# Design review: an antibody Fv against a MoaD/ThiS family protein

The target was a MoaD/ThiS family protein from a Thermoplasmatales archaeon, and the sequence used may represent one domain of it.

Target sequence: MQVAVRILRTNEVKTINLRNDATIIDLLDKLGFKPDTVIVTNGETPIPVDDQVKDNKELTIIQVSSGG

Starting Fv: VH: QVQLVQSGSEVKKPGASVTVSCKASGYTSIFTLIHWVRQAPGQGLEWIGWIFVLNGEPNYGQKFEDRVSMTRETSISTAYMELRSLRSDDTAVYYCLTERLEHFGVLDYWGQGTLVTVSS VL: DIQMTQSPSTLSASVGDRVTITCRASQTVSYLLAWYQQKPGKAPNILIYKASNLYNGVPARFSGGGSGTEFTLTISGLQPDDFATYYCQQLSQLPFTFGQGTKVEIK

The predicted pose of the binder on its target:
């Protein structure tokens, strides 16, 4: 499956190929993010990291500052 | 519907600073980027930067990075852009505008613009 | 920075004409391309987002197309309200650069 991902801090937009049963954790591993350092949203809806990624979604990764 | 109302025009001398405010009404989502764009008289549009309302994290165009600060006050639905060390070529109309994460790539609501004139 | 070059810079046309404005990028822009209309003394209004999607409330005579490095805005059956300046903007790579504008004038 393919998913478009916007990394908000850098405004990088990437198209990621994943296996059909991939989870948000699997997506984050491929992008190099630790799950506890980000919020993943579909539009304005946060997605739990153990949920499966759905095909043709546009997702946003919001990095959480640990030193904020 | 979202309406953006900006602060009034400013006349400044070179070397001064200016702060433009942008107050949103009808606005309900913290998942919003507030962009700032300027337009010099008779010229095109130039993107300056944005601030993410949720966390207050800005992203500045490299041209402006050393002179610009963007902040917001969520309790009054207001974003601010400060431009420091003004030069005559900073004379422009400055616009704030929205992009919601729900509508990725859609910069749809624009403020009325704020004329900043820098003259010696 | 991605440079956006619009052509033509000025276009003379009559009511009822079909007009096409081209926006060329100095490197590949994905689908994140917007078109705006601006009238004198007013803020720009969005017309098209993601290259080809018509913003809600924009007349159907406006359409967008293209991909990669070449994008078009088409007005089919030009109306008096359409005499304005048009800008493209890429939203693929920071900074989000605009084209220099195309002024559509009455012939």
């Amino acid at each position: 499956m393919q998913v478009a991902v916007r990394i908000l801090r850098t405004n990088e937009v990437k198209t990621i190929n994943l296996r059909n049963d991939a989870t948000i954790i699997d997506l984050l591993d491929k992008l190099g993010f630790k799950p506890d350092t980000v919020i993943v949203t579909n539009g304005e809806t946060p997605i739990p990291v153990d949920d499966q990624v759905k095909d043709n979604k546009e997702l946003t990764i919001i990095q959480v500052s640990s030193g904020g | 519907q979202v309406q953006l109302v900006q602060s009034g025009s400013e006349v400044k001398k070179p070397g001064a600073s200016v702060t433009v405010s942008c107050k949103a009404s009808g606005y309900t989502s913290i998942f919003t980027l507030i962009h700032w764009v300027r337009q010099a008289p008779g010229q095109g549009l130039e993107w300056i930067g944005w601030i993410f309302v949720l966390n207050g994290e800005p992203n500045y165009g490299q041209k402006f990075e050393d002179r610009v600060s963007m902040t917001r006050e969520t309790s009054i639905s207001t974003a601010y852009m400060e431009l420091r060390s003004l030069r005559s070529d900073d004379t422009a109309v400055y616009y704030c505008l929205t992009e919601r994460l729900e509508h990725f790539g859609v910069l749809d609501y624009w403020g009325q613009g704020t004329l900043v004139t820098v003259s010696s | 920075d991605i440079q956006m070059t619009q052509s033509p810079s000025t276009l003379s046309a009559s009511v009822g004409d079909r007009v096409t404005i081209t926006c060329r990028a100095s490197q590949t822009v994905s689908y994140l391309l917007a078109w705006y209309q601006q009238k004198p003394g007013k803020a720009p209004n969005i017309l098209i987002y993601k290259a080809s999607n018509l913003y809600n409330g924009v007349p159907a005579r406006f359409s967008g197309g293209g991909s990669g490095t070449e994008f078009t805005l088409t007005i089919s059956g030009l109306q008096p309200d359409d005499f304005a300046t048009y800008y493209c903007q890429q939203l693929s790579q920071l900074p989000f650069t605009f084209g220099q504008g195309t002024k559509v004038e009455i012939k």

The site spanned strand residues including R6, N11, V13, T41, E58 and I62, a short helical stretch from L8 to T10, and the loop from N42 to P46. Target residues appear without a prefix, while H: and L: mark the antibody's heavy and light chains, each numbered sequentially.

All structures and binding effects described here were inferred by computation, not observed experimentally. Each round tested one substitution in the working design, the best sequence up to that point.

## Round 1: H:F31H

With H:F31H in CDR-H1, predicted binding was weaker. The phenylalanine had rested against E44 and I62, whereas histidine only grazed G43 and E44. H:S29 and H:E102 also lost their hydrogen bonds to E44, and H:E102 traded its packing there for G43. The smaller, more polar ring probably gave up hydrophobic contact without forming anything firm in return.

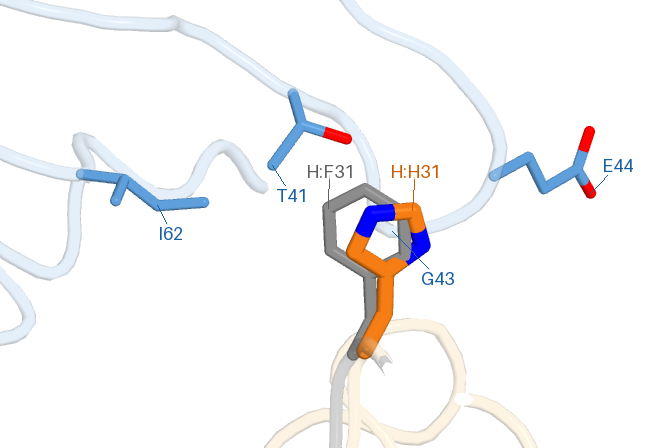
H:F31H near T41, G43, E44 and I62, with the old side chain in gray, the new one in orange and target residues in blue. Only one of the repeated predictions is pictured each time, with dashes for its possible hydrogen bonds; the discussion ignores those that don't recur across predictions.

## Round 2: H:F31N

H:F31N scored about level with the working design. Asparagine left E44 and I62 but settled against G43 and hydrogen-bonded to its backbone. H:E102 again picked up G43, and the same hydrogen bonds to E44 disappeared. A well-placed amide may have offset these losses in a way histidine could not. H:F31 was retained.

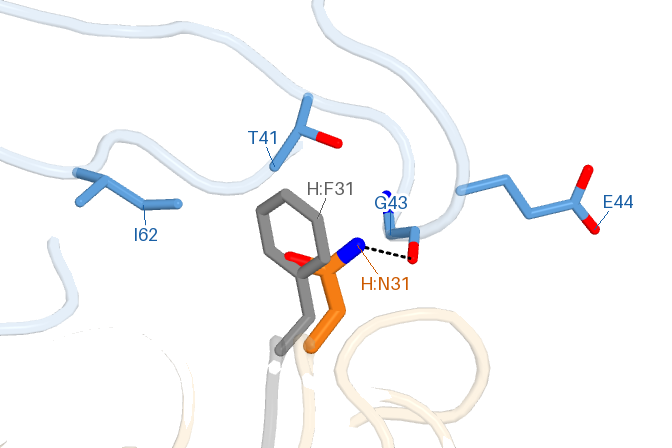
H:F31N shown with target residues T41, G43, E44 and I62.

## Round 3: H:E102H

H:E102H in CDR-H3 left predicted affinity essentially unchanged. The glutamate had lain against E44 and hydrogen-bonded to its backbone. Histidine contacted both G43 and E44 and formed a hydrogen bond with the latter, while H:R100 gained a salt bridge to E44. Removing an acid beside an acidic residue looked chemically favorable, but the new arrangement brought no net benefit and was not kept.

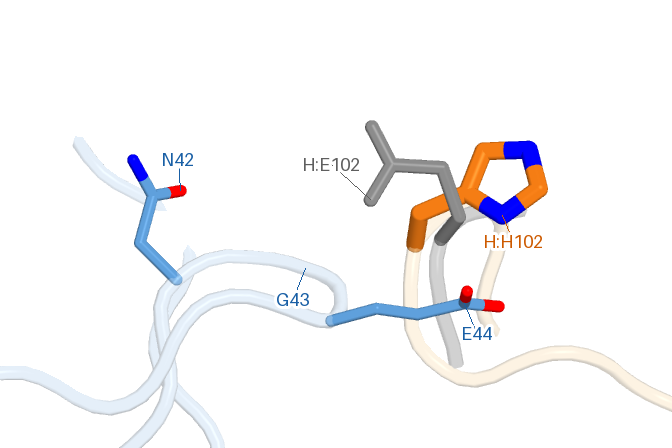
H:E102H beside N42, G43 and E44 of the target loop.

## Round 4: L:S92G

L:S92G in CDR-L3 had a neutral predicted effect. Serine and glycine each made only marginal contact with N11, which suggested that the hydroxyl contributed little. The serine stayed.

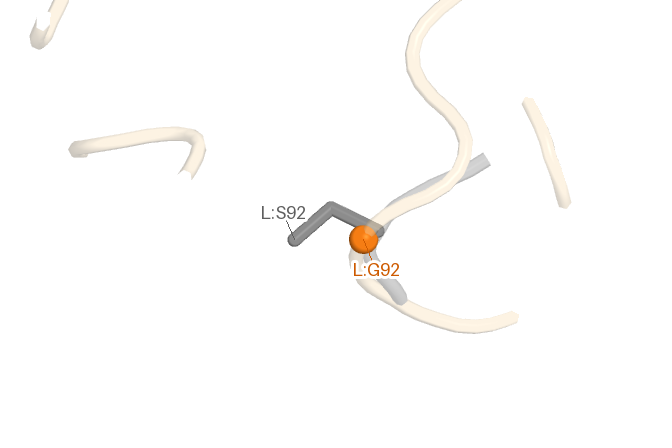
L:S92G, with no target residue close enough to be drawn.

## Round 5: H:L33V

H:L33V in CDR-H1 made the antibody less likely to bind, by the model. Leucine had packed against L8, but valine scarcely reached it. Both side chains are hydrophobic, so the likely problem was that the shorter one left a gap.

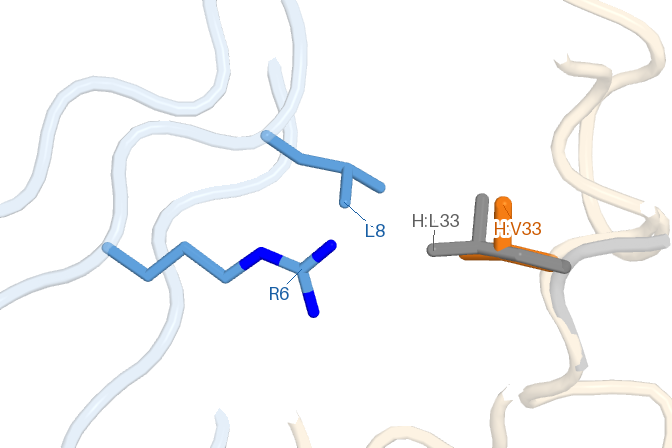
H:L33V next to target residues R6 and L8.

## Round 6: L:F96Y

L:F96Y in CDR-L3 produced no clear change in predicted binding. Tyrosine preserved the ring's contact with N11 and added hydrogen bonds to R6 and N11, while H:E102 gained contact with G43. These polar partners could accommodate a hydroxyl, but the bonds may only have repaid the cost of removing it from water. The working design kept phenylalanine.

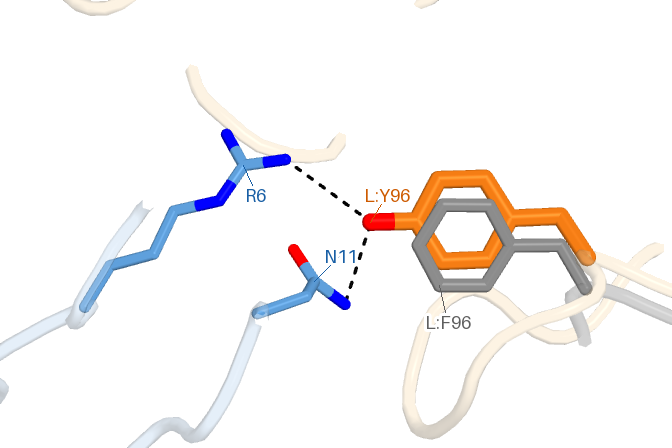
L:F96Y with target residues R6 and N11.

## Round 7: H:F31V

Predicted affinity decreased with H:F31V. Valine touched G43 in place of E44 and I62. As with histidine and asparagine, H:E102 gained G43 contact and the hydrogen bonds from H:S29 and H:E102 to E44 were lost. Valine had neither the reach of phenylalanine nor the hydrogen-bonding side chain of asparagine, which plausibly explained the result.

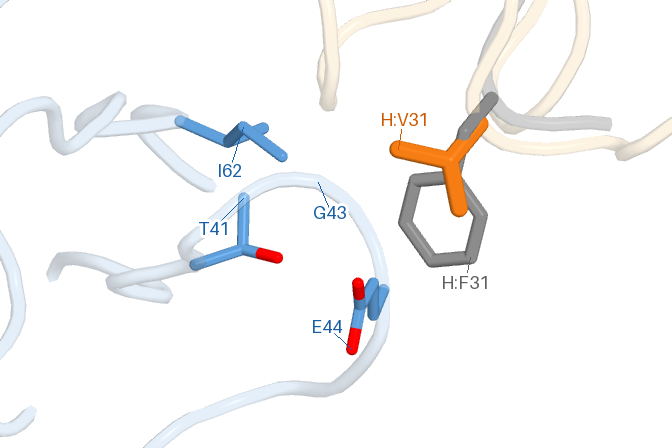
H:F31V shown against T41, G43, E44 and I62.

## Round 8: H:S29G

H:S29G in CDR-H1 scored above the working design and was carried forward. The serine's hydrogen bond to E44 vanished, as did the bond from H:E102 to the E44 backbone, and glycine made no lasting target contact. However, nearby H:F31 extended its packing to T41, G43 and T45. Glycine may have given CDR-H1 the freedom to seat that ring more fully, outweighing the lost polar contacts.

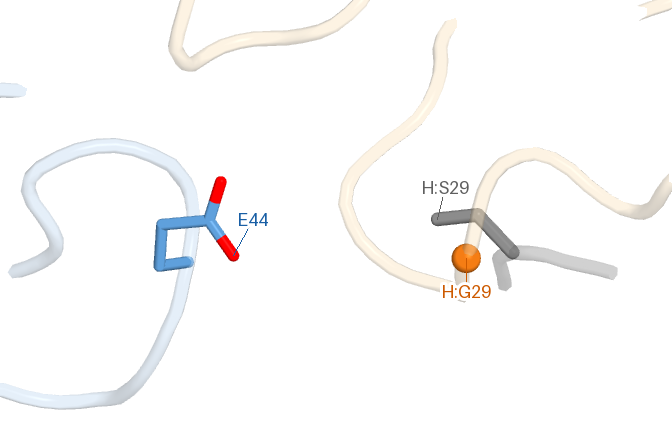
H:S29G and target residue E44.

## Round 9: H:F52Y

H:F52Y in CDR-H2 had a strongly negative predicted effect and was dropped. Both rings lay against L8 and I62, so the contacts alone did not explain the difference. One possibility was that this hydrophobic patch offered neither room nor a partner for the added hydroxyl.

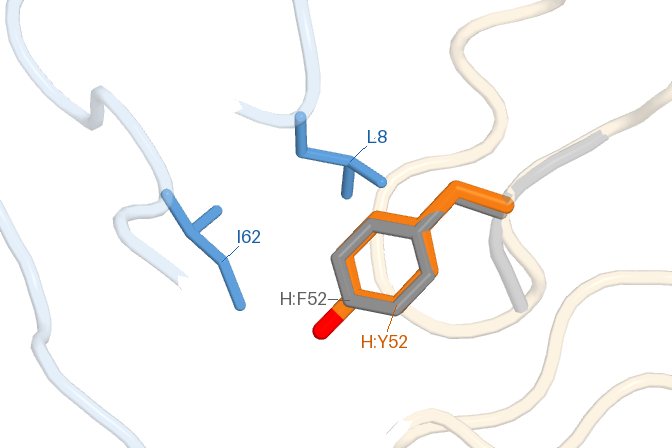
H:F52Y at target residues L8 and I62.

## Round 10: H:F31G

Predicted binding was much weaker with H:F31G. In the current working design, phenylalanine covered T41, I62 and the loop from G43 to P46. Glycine offered only a hydrogen bond between its backbone and that of G43. H:L101 lost L8 and H:E102 lost G43, although H:F104 gained A4 and L59. Those gains apparently could not replace the broad surface buried by the ring.

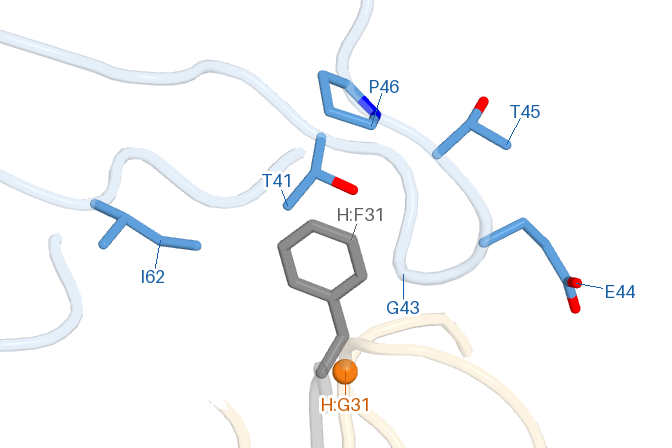
H:F31G with T41, G43, E44, T45, P46 and I62.

## Round 11: H:F31W

H:F31W was about as likely to bind as the working design, by the model. Tryptophan covered the same target residues as phenylalanine and added a hydrogen bond to the E44 backbone, while H:L101 lost contact with L8. The position evidently had room for a larger aromatic, but with no advantage, H:F31 remained.

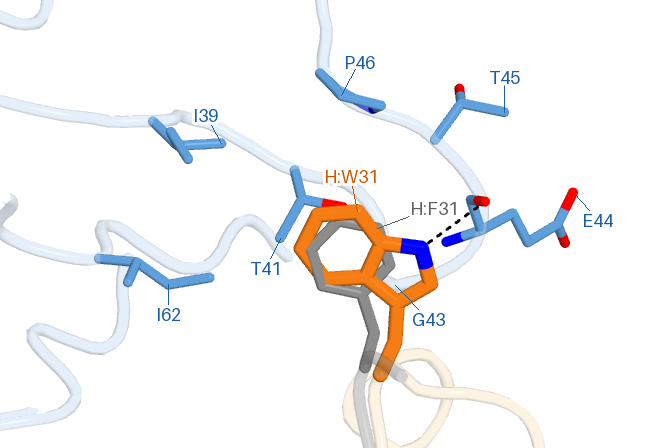
H:F31W among I39, T41, G43, E44, T45, P46 and I62.

## Round 12: H:F31P

H:F31P scored far below the working design. Of the surface that phenylalanine had covered, proline retained only G43. Its compact ring probably could not span the loop and the adjoining strands, and its restricted backbone may also have constrained CDR-H1.

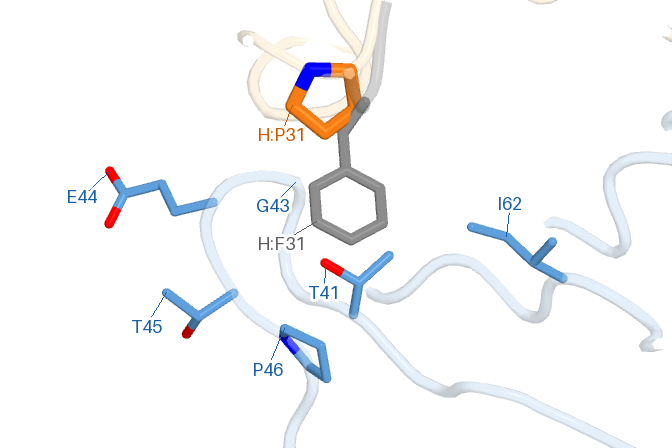
H:F31P shown with T41, G43, E44, T45, P46 and I62.

## Round 13: H:F52L

Predicted affinity increased with H:F52L, which joined H:S29G in the working design. Leucine maintained the contacts with L8 and I62, and H:L54 now reached I62 as well. Together with the tyrosine result, this suggested a tight, nonpolar space in which a smaller aliphatic side chain fitted better and let a neighbor approach.

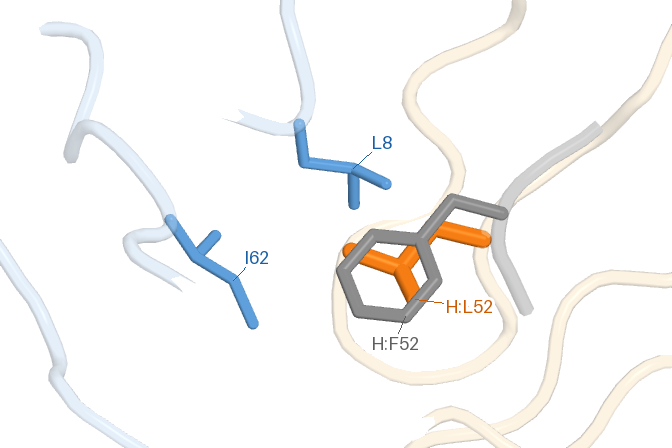
H:F52L beside target residues L8 and I62.

## Round 14: H:L33F

H:L33F made the antibody far less likely to bind, by the model, and was discarded. Leucine had sat against L8, but the phenylalanine variant gave no reliable bound structure, so its contacts could not be assessed. Crowding was a plausible cause, which would make leucine a fit between a valine that was too short and a ring that was too bulky.

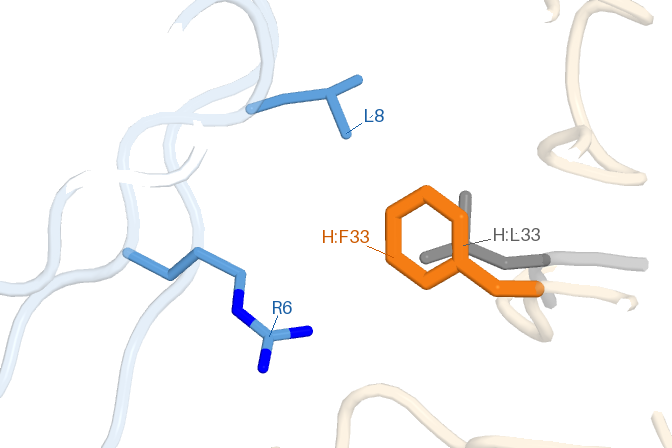
H:L33F near target residues R6 and L8.

## Round 15: H:G105L

The predicted effect of H:G105L in CDR-H3 was positive, and it was adopted. Glycine had made no persistent contact, whereas leucine packed against R6. L:L32 regained the V13 contact seen in the starting design, and H:E102 no longer sat close to the like charge of E44, although H:L101 lost L8. Leucine probably filled unused space along the arginine's nonpolar stem, with the relief of repulsion perhaps helping too.

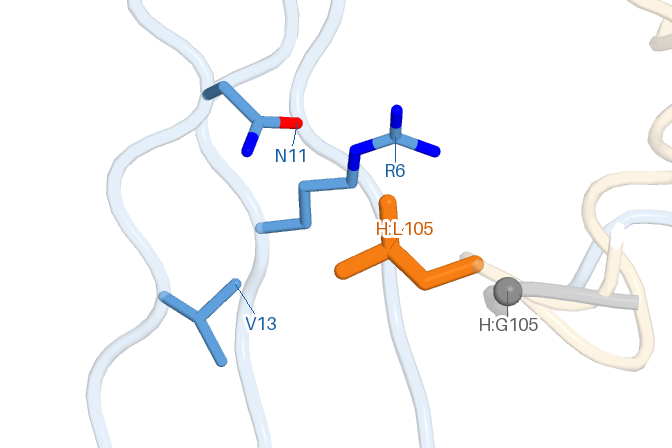
H:G105L with target residues R6, N11 and V13.

## Round 16: H:E57D

H:E57D in CDR-H2 scored much the same as the working design. The glutamate's salt bridge to R9 was lost, and the shorter aspartate found no stable partner, while H:E102 gained contact with E44. The bridge may have been worth little, as is common for charge pairs exposed to water. Glutamate was kept.

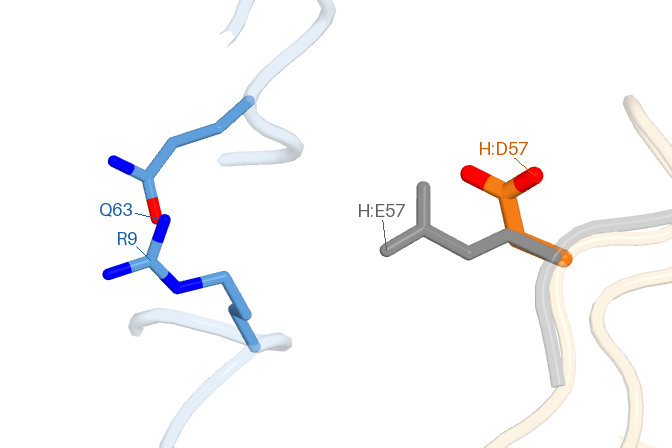
H:E57D shown with target residues R9 and Q63.

## Round 17: L:S92G

L:S92G, tried on the updated working design, left predicted binding about the same. By now the serine's backbone was hydrogen-bonded to N11, while glycine only brushed that residue. Neither the side chain nor this bond appeared decisive, and serine was retained.

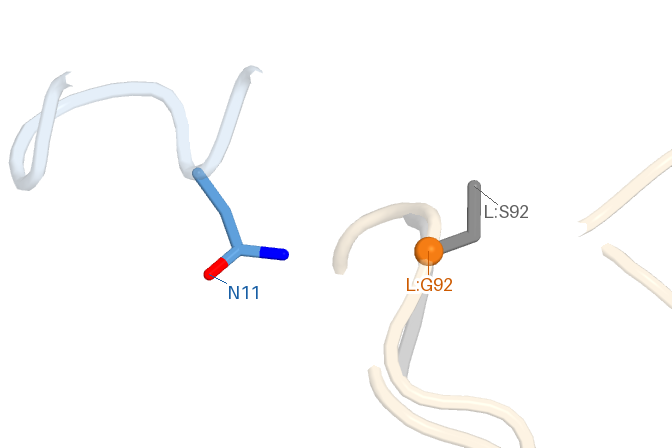
L:S92G next to target residue N11.

## The resulting design

The best design combined H:S29G, H:F52L and H:G105L. It scored far above the starting antibody, and its interface was predicted with confidence.

Final Fv: VH: QVQLVQSGSEVKKPGASVTVSCKASGYTGIFTLIHWVRQAPGQGLEWIGWILVLNGEPNYGQKFEDRVSMTRETSISTAYMELRSLRSDDTAVYYCLTERLEHFLVLDYWGQGTLVTVSS VL: DIQMTQSPSTLSASVGDRVTITCRASQTVSYLLAWYQQKPGKAPNILIYKASNLYNGVPARFSGGGSGTEFTLTISGLQPDDFATYYCQQLSQLPFTFGQGTKVEIK

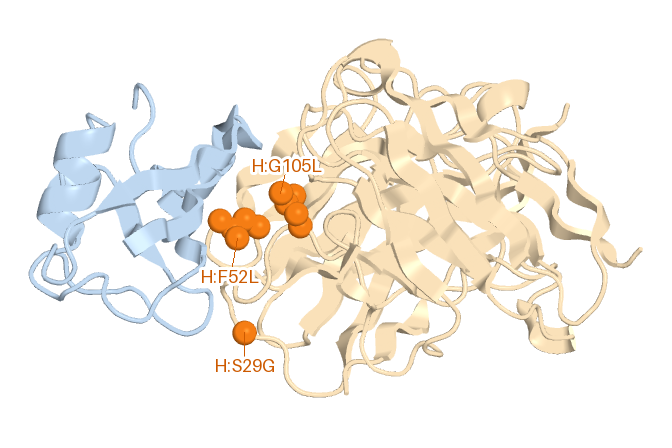
The whole final complex, with the target in pale blue, the antibody in pale orange and side chains that differ from the start as orange spheres.

## What this target wants from a binder

The predictions favored closely fitted hydrophobic contact. At H:31, phenylalanine or tryptophan covered T41, I62 and the G43 to P46 loop, and glycine at H:29 appeared to help seat the phenylalanine. Asparagine held its own at H:31, but was tested only before H:S29G. Leucine was preferred at H:33 against L8, at H:52 against L8 and I62, and at H:105 along R6.

Other modelled contacts were never varied, so their individual value remained unknown. H:F104 lay across A4, R6, V13, E58 and L59, H:W50 met L8 and N11, and salt bridges joined H:E99 to R6 and L:K50 to E58. CDR-L3 engaged N11 and tolerated tyrosine at L:96 or glycine at L:92.

The predictions argued against histidine, valine, glycine or proline at H:31, valine or phenylalanine at H:33, and tyrosine at H:52. Extra hydrogen bonds or salt bridges brought no clear predicted gain, and the bridge to R9 appeared dispensable. What the model rewarded was nonpolar side chains of suitable size, with enough room to settle against the target.